The target here is ribosome hibernation promoting factor from a Nitrospirota bacterium, a member of a protein family that helps bacteria hold idle ribosomes in a resting state. The binder is an antibody Fv, a heavy chain (HC) paired with a light chain (LC). Every structure and binding outcome described below was computed by a structure prediction model; none was measured in a laboratory. Residues are numbered sequentially along each chain as shown, not by an antibody numbering scheme.

Target sequence: MNVIITGRHMELTENLKKYAEEKMKKFNKYSGNITEATVTLGVEKYRHKAEVLLKINGMQIQAESITGEMYSSIDDVVEKLEHPIR

Starting design, HC then LC: VH: EVQLVESGGGLVKPGGSLKLSCAASGFFFKFLGMSWVRQTPEKRLEWVATISNDGSKKYYPDSVKGRFTISRDNAKNSLYLQMSSLRSEDTAMYYCARNFYLGDKIKGLHYWGQGTSVTVSS VL: EIVLTQSPALMAASPGEKVTITCSVSLSVSTENLFWYQQKSETSPKPWIYGASNLASGVPVRFSGSGSGTSYSLTISSMEAEDAATYYCQQSESKRFTFGGGTKLEIK

In silico complex, binder last:
């Protein structure tokens, strides 16, 4: 699985990048067959948006979450992705 | 979903010791700093301790420094608070909390557990 | 130590009434270090306003926060029964947290 983590209007800390990468790796172990995950993390004022685009089984699945804190936005967006895949 | 479950509270005499535990789930515990906060019977909130994600940095207010030790076991997704030389003013509900980050800076407390009750009384 | 003083300690408001709760800080803090928490009976506190003026997830838009330096406030534009709770301000300057004494807000 290829994981791409991108910052939009923010700097990615090493810890935040690794957190997002580990979330995608664990999700792939559970779901399987993900070829690429693009995670875009962005801040606009104090809105912390986590957006994920998955390439799985020749399809694309997208979800996003906005919270006041980026780690929680990453947690939430992955939870949203679990419903469509199952 | 993020869940924090505290345990280990109880009744203890002044001068005694107690170790609190917090079981974390729903997130990758080893990446996030954690804190203990207590609420007194008078409903005041008091910060007690903070620990970095890898356990290398620990912070305490003067009121508990030297008596309380925060620690974590990232392999067990567990946070601990070792309390010693307990006083009646340490009587409180003790909450485990995941730190709230803005950037890489700790600014507040995001998710709180249900709490575990500690009573220090003769 | 930075001391936070909330006013009033206790108040009641009728539905639809505007509510303002203040938090006075003994030393100037940056706005990013000022939080508000809501706590309802028999539950743990939860973030309500972060960075002085930003609503946490799920917080109704009738809530707002403002202030800078040593003076901060939480405002409810139109009181609703579900807003009855205790509100705490908190500062995090220099990685040390202190909390206000709380404001218990009741519905009339």
């Amino acid at each position: 699985m290829n994981v791409i983590i991108t910052g939009r209007h923010m700097e990615l800390t090493e810890n935040l990048k690794k957190y997002a990468e580990e979330k995608m790796k664990k999700f792939n172990k559970y779901s399987g067959n993900i070829t690429e995950a693009t995670v875009t993390l962005g801040v606009e004022k104090y809105r912390h948006k986590a957006e994920v685009l998955l390439k799985i089984n020749g399809m694309q699945i997208q979800a996003e979450s906005i919270t006041g804190e980026m780690y929680s936005s990453i947690d939430d967006v992955v939870e949203k992705l679990e419903h469509p895949i199952r | 979903e993020v869940q924090l479950v505290e345990s280990g509270g109880g009744l203890v005499k002044p001068g005694g010791s107690l170790k609190l535990s917090c079981a974390a789930s729903g997130f990758f515990f080893k990446f996030l700093g954690m804190s203990w906060v207590r609420q007194t019977p008078e409903k005041r909130l008091e910060w007690v301790a903070t620990i970095s994600n890898d356990g290398s940095k620990k912070y305490y207010p003067d009121s508990v420094k030297g008596r309380f030790t925060i620690s974590r076991d990232n392999a067990k997704n567990s946070l601990y608070l070792q309390m010693s030389s307990l006083r009646s003013e340490d009587t409180a509900m003790y909450y485990c909390a995941r730190n709230f980050y803005l950037g890489d800076k700790i600014k507040g407390l995001h998710y709180w557990g249900q709490g575990t009750s500690v009573t220090v009384s003769s | 130590e930075i001391v936070l003083t909330q006013s009033p300690a206790l108040m009641a408001a009728s539905p639809g009434e505007k509510v303002t709760i203040t938090c006075s800080v003994s030393l100037s803090v940056s706005t990013e270090n000022l939080f508000w928490y809501q706590q309802k009976s028999e539950t743990s506190p939860k973030p309500w306003i972060y960075g002085a003026s930003n609503l946490a997830s799920g917080v109704p838009v009738r809530f707002s926060g403002s202030g800078s330096g040593t003076s901060y406030s939480l405002t409810i534009s139109s009181m609703e029964a579900e807003d009855a709770a205790t509100y705490y301000c908190q500062q995090s300057e220099s990685k040390r947290f202190t909390f206000g004494g709380g404001t218990k807000l009741e519905i009339k």

The starting design sat mainly on a target helix running from N15 to K26 and on the loop at G68 and E69, with Y71, S72 and D75 close by. This surface mixes aromatic rings (Y19, Y71) with charges of both signs (K18, K23 and K26; E22, E69 and D75). In the first HC loop, F28 lay against Y19, E22, K23 and K26, while F31 lay against K18, Y19 and E22 and used its backbone to H-bond with N15. L32 met Y71. In the second loop, N53 H-bonded to N15. The third loop brought R98 into a salt bridge with D75, F100 onto G68 and E69, and Y101 against E69 and Y71, with a backbone H-bond to E69. D104 and Y111 touched T13 and S72. The LC contributed Y50, next to G68 and H-bonded to the backbone of Y46, and N54, also at Y46. This was the first baseline.

The first design carried the substitution G33S in the first HC loop. G33 had no steady contact with the target. Predicted affinity was essentially unchanged, and the baseline stayed as it was. S33 made no steady contact either, which fits a position that faces away from the action: a small polar side chain replaced no side chain at all, and the target had little opportunity to notice.

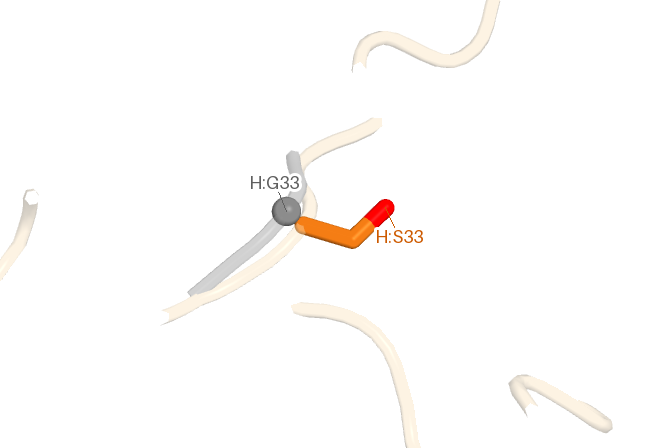
HC G33S, with the old side chain in gray and the new one in orange; target residues are blue in these close-ups, but none lies near enough to be drawn here. Dashes in these pictures mark polar contacts in a single prediction; the discussion ignores those that don't recur across predictions.

F100W concerned the third HC loop, where F100 packed against G68 and E69 of the target. With tryptophan there, predicted affinity increased, and W100 was carried into the baseline. The new side chain kept both neighbors and added an H-bond to the backbone of G68. Elsewhere, L32 gained contact with Y19 and D104 lost T13. The added polar bond is a plausible contributor, though this design alone cannot separate it from the effect of a larger ring.

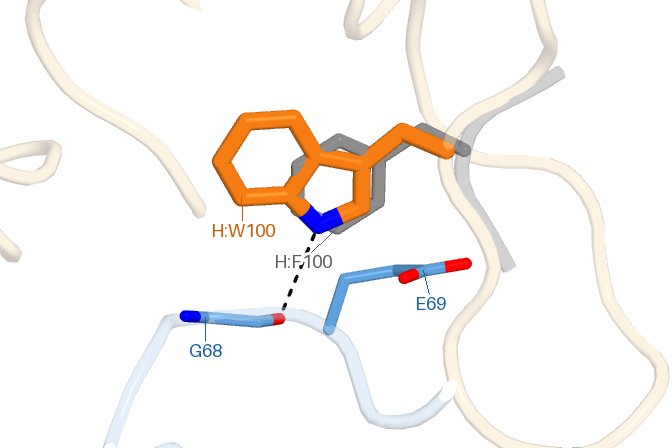
HC F100W beside target residues G68 and E69.

Y101F came next, one position along. Y101 lay against E69 and Y71 of the target, and its backbone H-bonded to E69. Phenylalanine keeps the ring and removes only the hydroxyl. Predicted affinity decreased greatly, so Y101 was retained. The model no longer settled on a dependable placement for the complex, leaving no new contacts to read. The recorded contacts do not explain so large a loss, since the H-bond to E69 came from the backbone rather than from the hydroxyl.

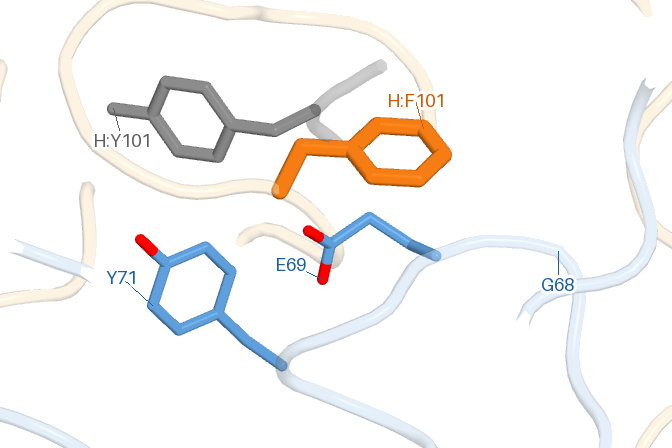
HC Y101F beside target residues G68, E69 and Y71.

Y101K put a long, positively charged chain at the same site, near the acidic E69. Predicted affinity decreased, though less severely than with phenylalanine, and the baseline again stood. K101 made only slight contact with G68 and E69; the backbone H-bond and the contact with Y71 were gone. HC Y111 also lost S72, and LC Y50 lost its H-bond to Y46. The opposite charge evidently did not compensate, probably because lysine lacks the aromatic surface that had rested against Y71.

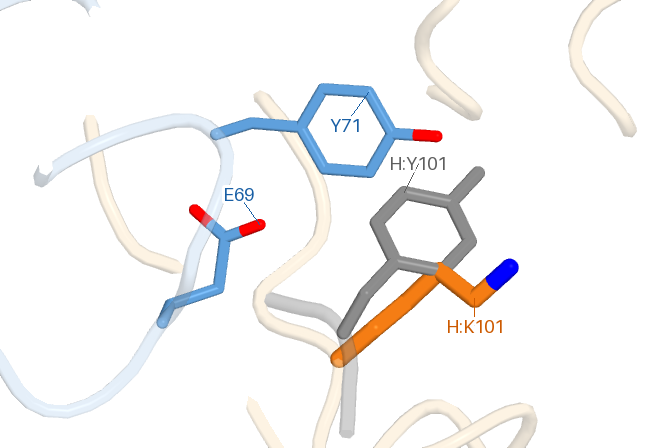
HC Y101K beside target residues E69 and Y71.

One design combined three HC substitutions: F27V, R98M and L102M. In the baseline, F27 made slight contact with Y19, K23 and D75, R98 formed salt bridges with both E69 and D75, and L102 just reached H48. Predicted affinity decreased greatly, and none of the three was kept. No reliable arrangement of the complex emerged. Removing a positive charge that faced two acids is a likely contributor, but the three changes came together and the loss cannot be assigned to any one of them.

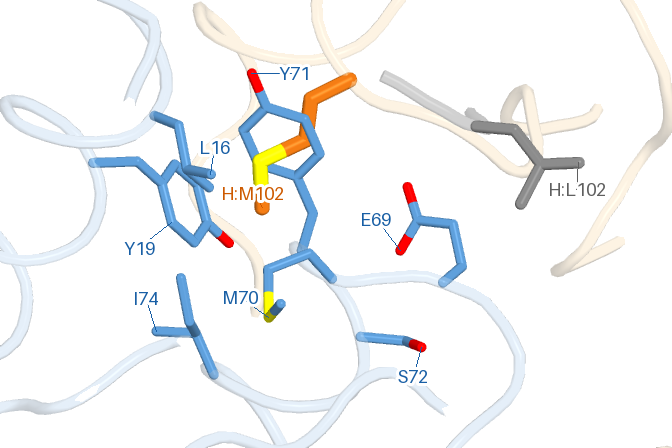
HC L102M, laid onto the pose of the earlier design, beside target residues L16, Y19, E69, M70, Y71, S72 and I74.

F28L exchanged an aromatic side chain for a smaller aliphatic one. F28 had packed on Y19, E22 and K23 of the target helix. Predicted affinity increased, and L28 joined W100 in the baseline. Leucine covered the same three residues and K26 as well, and the backbone at this position now H-bonded to Y19. A likely reading is that a compact hydrophobic side chain suits this stretch of helix at least as well as a ring does.

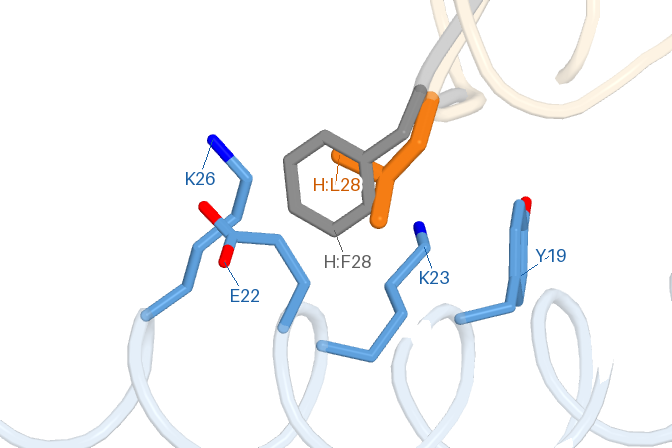
HC F28L beside target residues Y19, E22, K23 and K26.

W100M returned to the third HC loop, where W100 packed on G68 and E69 and H-bonded to the backbone of G68. Methionine is flexible and hydrophobic but cannot make that bond. Predicted affinity held about level, and W100 stayed. M100 still packed on both target residues. Around it, HC H110 gained S72, HC E1 came near the like-charged E79, and LC Y50 lost Y46. The result suggests that hydrophobic bulk matters more here than the H-bond, at least in this background.

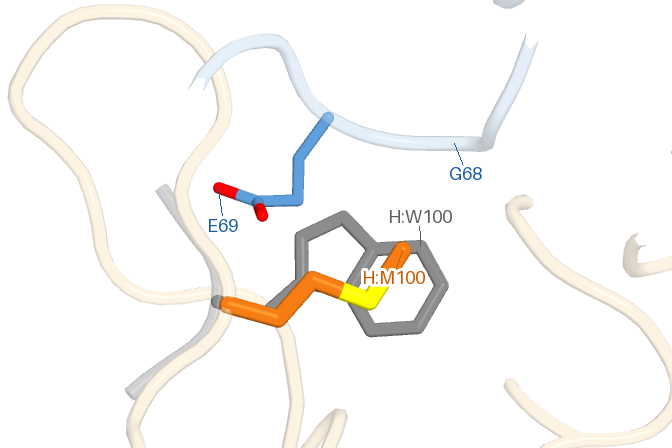
HC W100M beside target residues G68 and E69.

F31Y added a hydroxyl to a ring already in the heart of the interface. F31 packed on K18, Y19 and E22, and its backbone H-bonded to N15. Predicted affinity increased, and Y31 entered the baseline alongside L28 and W100. The earlier contacts all remained, packing extended to N15, and an H-bond to E22 appeared. The likely reason is that tyrosine keeps the aromatic surface while offering a polar group to a charged neighbor.

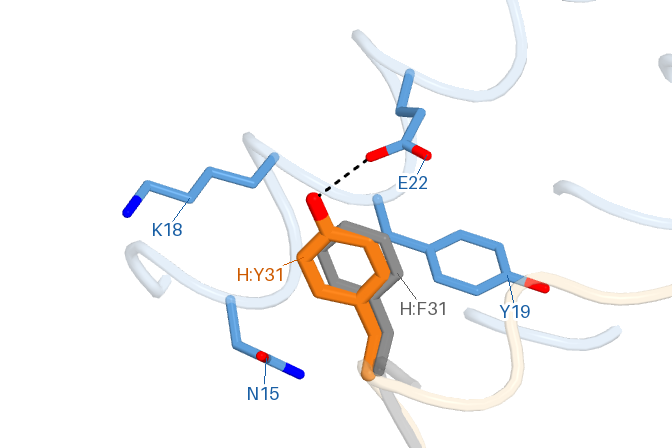
HC F31Y beside target residues N15, K18, Y19 and E22.

Y31I tested the same position with a branched aliphatic side chain. Y31 now packed on N15, K18, Y19 and E22, H-bonded to E22, and held N15 through its backbone. Predicted affinity decreased greatly, and Y31 was retained. The model gave no trustworthy placement with I31. Isoleucine is hydrophobic, but it has neither ring nor hydroxyl; since phenylalanine had served here, the missing ring is the more likely cause.

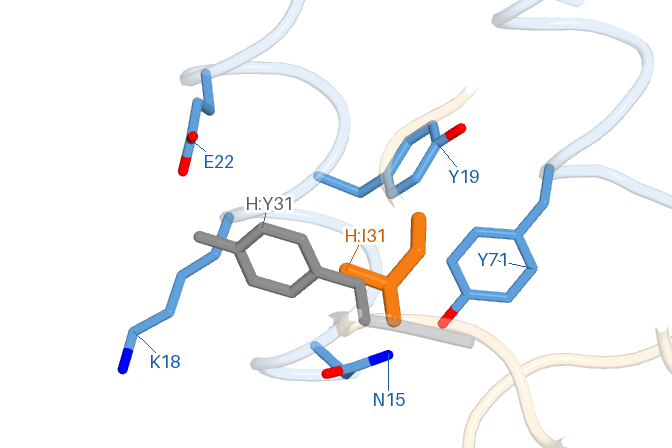
HC Y31I, laid onto the pose of the earlier design, beside target residues N15, K18, Y19, E22 and Y71.

L32I was a subtle exchange between two side chains of the same composition. L32 packed on Y19 and Y71, bridging the helix and the neighboring strand region of the interface. Predicted affinity decreased, and L32 stayed. I32 nevertheless packed on the same two tyrosines, so the contacts do not explain the drop. What can be said is that similar hydrophobicity was not enough to make the two interchangeable.

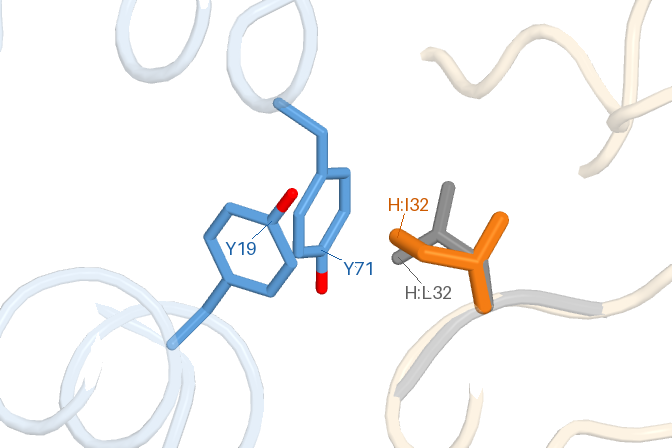
HC L32I beside target residues Y19 and Y71.

Another design joined F27Y, W100F and H110L, all in the HC. F27 made slight contact with Y19, K23 and D75; W100 packed on G68 and E69 and H-bonded to the G68 backbone; H110 made slight contact with E69 and S72. Predicted affinity increased, and all three substitutions were carried forward, restoring phenylalanine at position 100. Y27 and L110 touched the same residues as lightly as before, and F100 kept its packing but not the H-bond. R98 also lost its salt bridge with D75. The contacts do not account for the gain, and it belongs to the trio rather than to any single member.

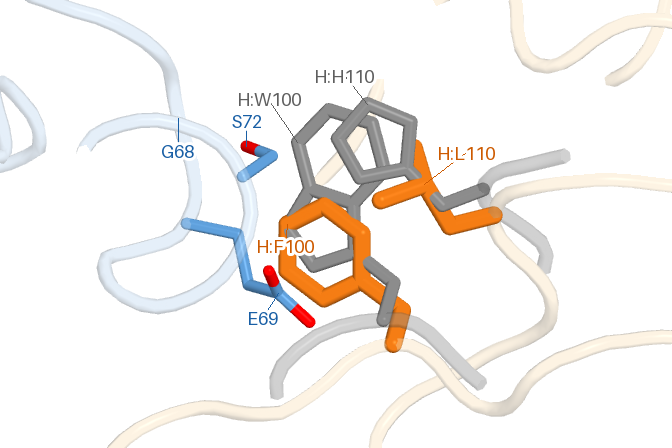
HC W100F and H110L beside target residues G68, E69 and S72.

N53Q, N99S and L110R were then made together in the HC. N53 H-bonded to N15 of the target, N99 made slight contact with E69, and L110 did the same with E69 and S72. Predicted affinity decreased greatly, and the baseline did not change. Q53 only grazed N15, and S99 touched E69 as lightly as asparagine had. R110 gained an H-bond to S72, and L102 gained packing on Y46. Losing the bond from N53 may have contributed, since glutamine is one carbon longer, but nothing here isolates it.

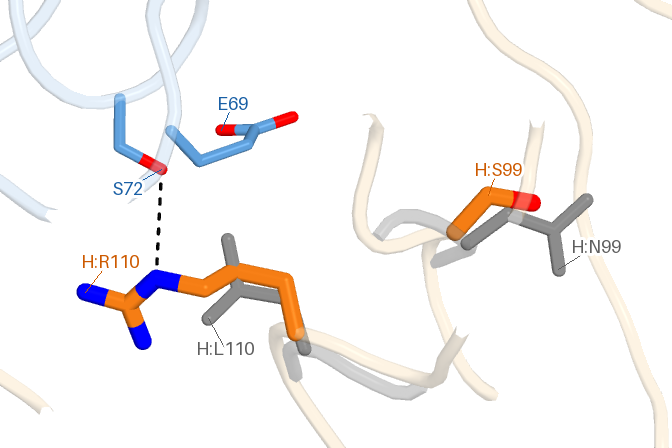
HC L110R and N99S beside target residues E69 and S72.

Y31R, L32F and Y101F altered three central HC positions at once. Y31 packed on N15, K18, Y19 and E22 and held N15 through its backbone; L32 packed on Y19 and Y71; Y101 packed on E69 and Y71, with its backbone H-bond to E69. Predicted affinity decreased greatly, and the baseline remained in place. No dependable pose was left to interpret. Y101F had already been this damaging by itself in an earlier background and could be responsible for much of the loss, so R31 and F32 cannot be judged separately.

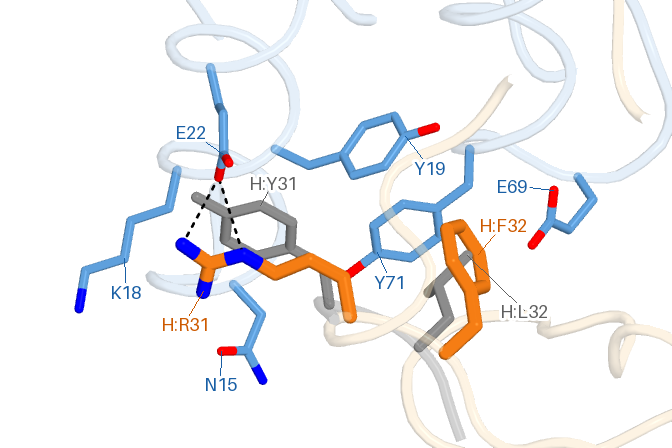
HC Y31R and L32F beside target residues N15, K18, Y19, E22, E69 and Y71.

L28I tried the other branched aliphatic side chain on the helix. L28 packed on Y19, E22, K23 and K26, and its backbone H-bonded to Y19. Predicted affinity barely moved, and L28 was retained. I28 kept the backbone bond and the packing on Y19, E22 and K23, losing only K26. The two side chains are alike in size and hydrophobicity, which probably explains the near-equal result.

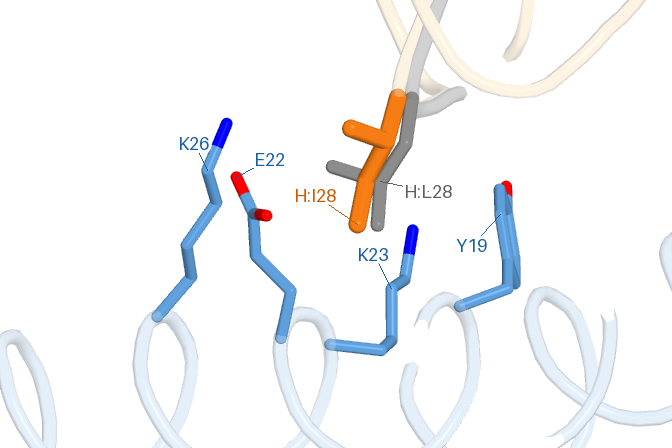
HC L28I beside target residues Y19, E22, K23 and K26.

L28D, Y31I and Y101E came as a set. L28 packed on Y19, E22, K23 and K26 and H-bonded to Y19 through its backbone; Y31 covered N15, K18, Y19 and E22, with its backbone bond to N15; Y101 rested on E69 and Y71, its backbone bonded to E69. Predicted affinity decreased greatly, and all three substitutions were set aside. The complex again had no credible arrangement. Y31I had been equally harmful alone, so it may account for much of this, leaving the separate effects of the two acidic residues unknown.

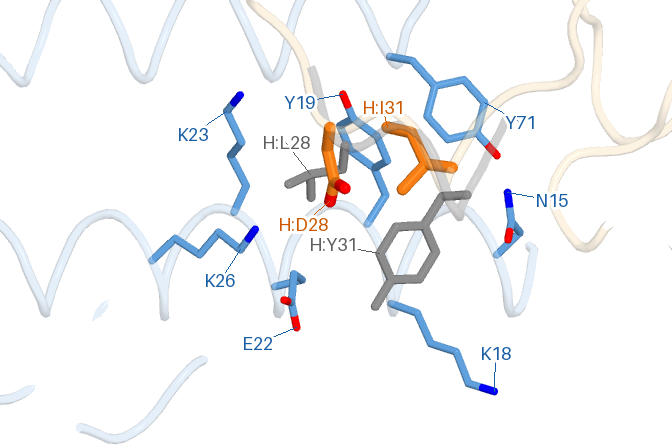
HC Y31I and L28D, laid onto the pose of the earlier design, beside target residues N15, K18, Y19, E22, K23, K26 and Y71.

The best design overall was therefore the one that took up F27Y, W100F and H110L on top of L28 and Y31. Compared with the starting design it differs by F27Y, F28L, F31Y and H110L, all in the HC, and its predicted affinity increased greatly.

Final design, HC then LC: VH: EVQLVESGGGLVKPGGSLKLSCAASGYLFKYLGMSWVRQTPEKRLEWVATISNDGSKKYYPDSVKGRFTISRDNAKNSLYLQMSSLRSEDTAMYYCARNFYLGDKIKGLLYWGQGTSVTVSS VL: EIVLTQSPALMAASPGEKVTITCSVSLSVSTENLFWYQQKSETSPKPWIYGASNLASGVPVRFSGSGSGTSYSLTISSMEAEDAATYYCQQSESKRFTFGGGTKLEIK

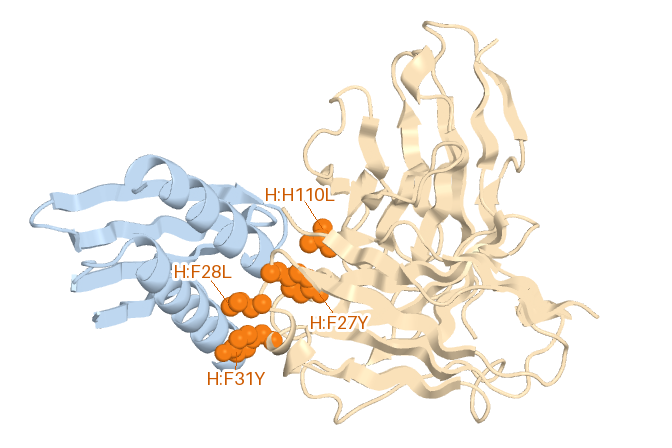
The whole final complex, with the target in pale blue, the binder in pale orange, and the side chains that differ from the start as orange spheres.

What this target wants, as far as the predictions show, is an HC that covers the N15 to K26 helix and the G68 to Y71 stretch together. On the helix, they favor a compact aliphatic residue at HC 28, with leucine and isoleucine nearly equivalent, and an aromatic one at HC 31, where tyrosine did better than phenylalanine. The H-bond from Y31 to E22 is not among the final contacts, so the ring's packing is the steadier feature. Leucine is preferred over isoleucine at HC 32, between Y19 and Y71.

At the loop, HC 101 calls for tyrosine: neither a bare ring nor a lysine replaced it. HC 100 is more tolerant, accepting phenylalanine, tryptophan or methionine as long as it stays large and hydrophobic. R98, salt-bridged to E69 in the final design, and N53, H-bonded to N15, are sensible to keep, although each was changed only in company. The LC plays a smaller part through Y50 at G68 and N54 at Y46, and neither was tested.

The predictions advise against isoleucine at HC 31 and against removing the hydroxyl of Y101. They give weaker grounds, because the changes were combined, for avoiding acids at HC 28 and 101 or the loss of positive charge at HC 98. HC 33, which does not touch the target, offers little to gain.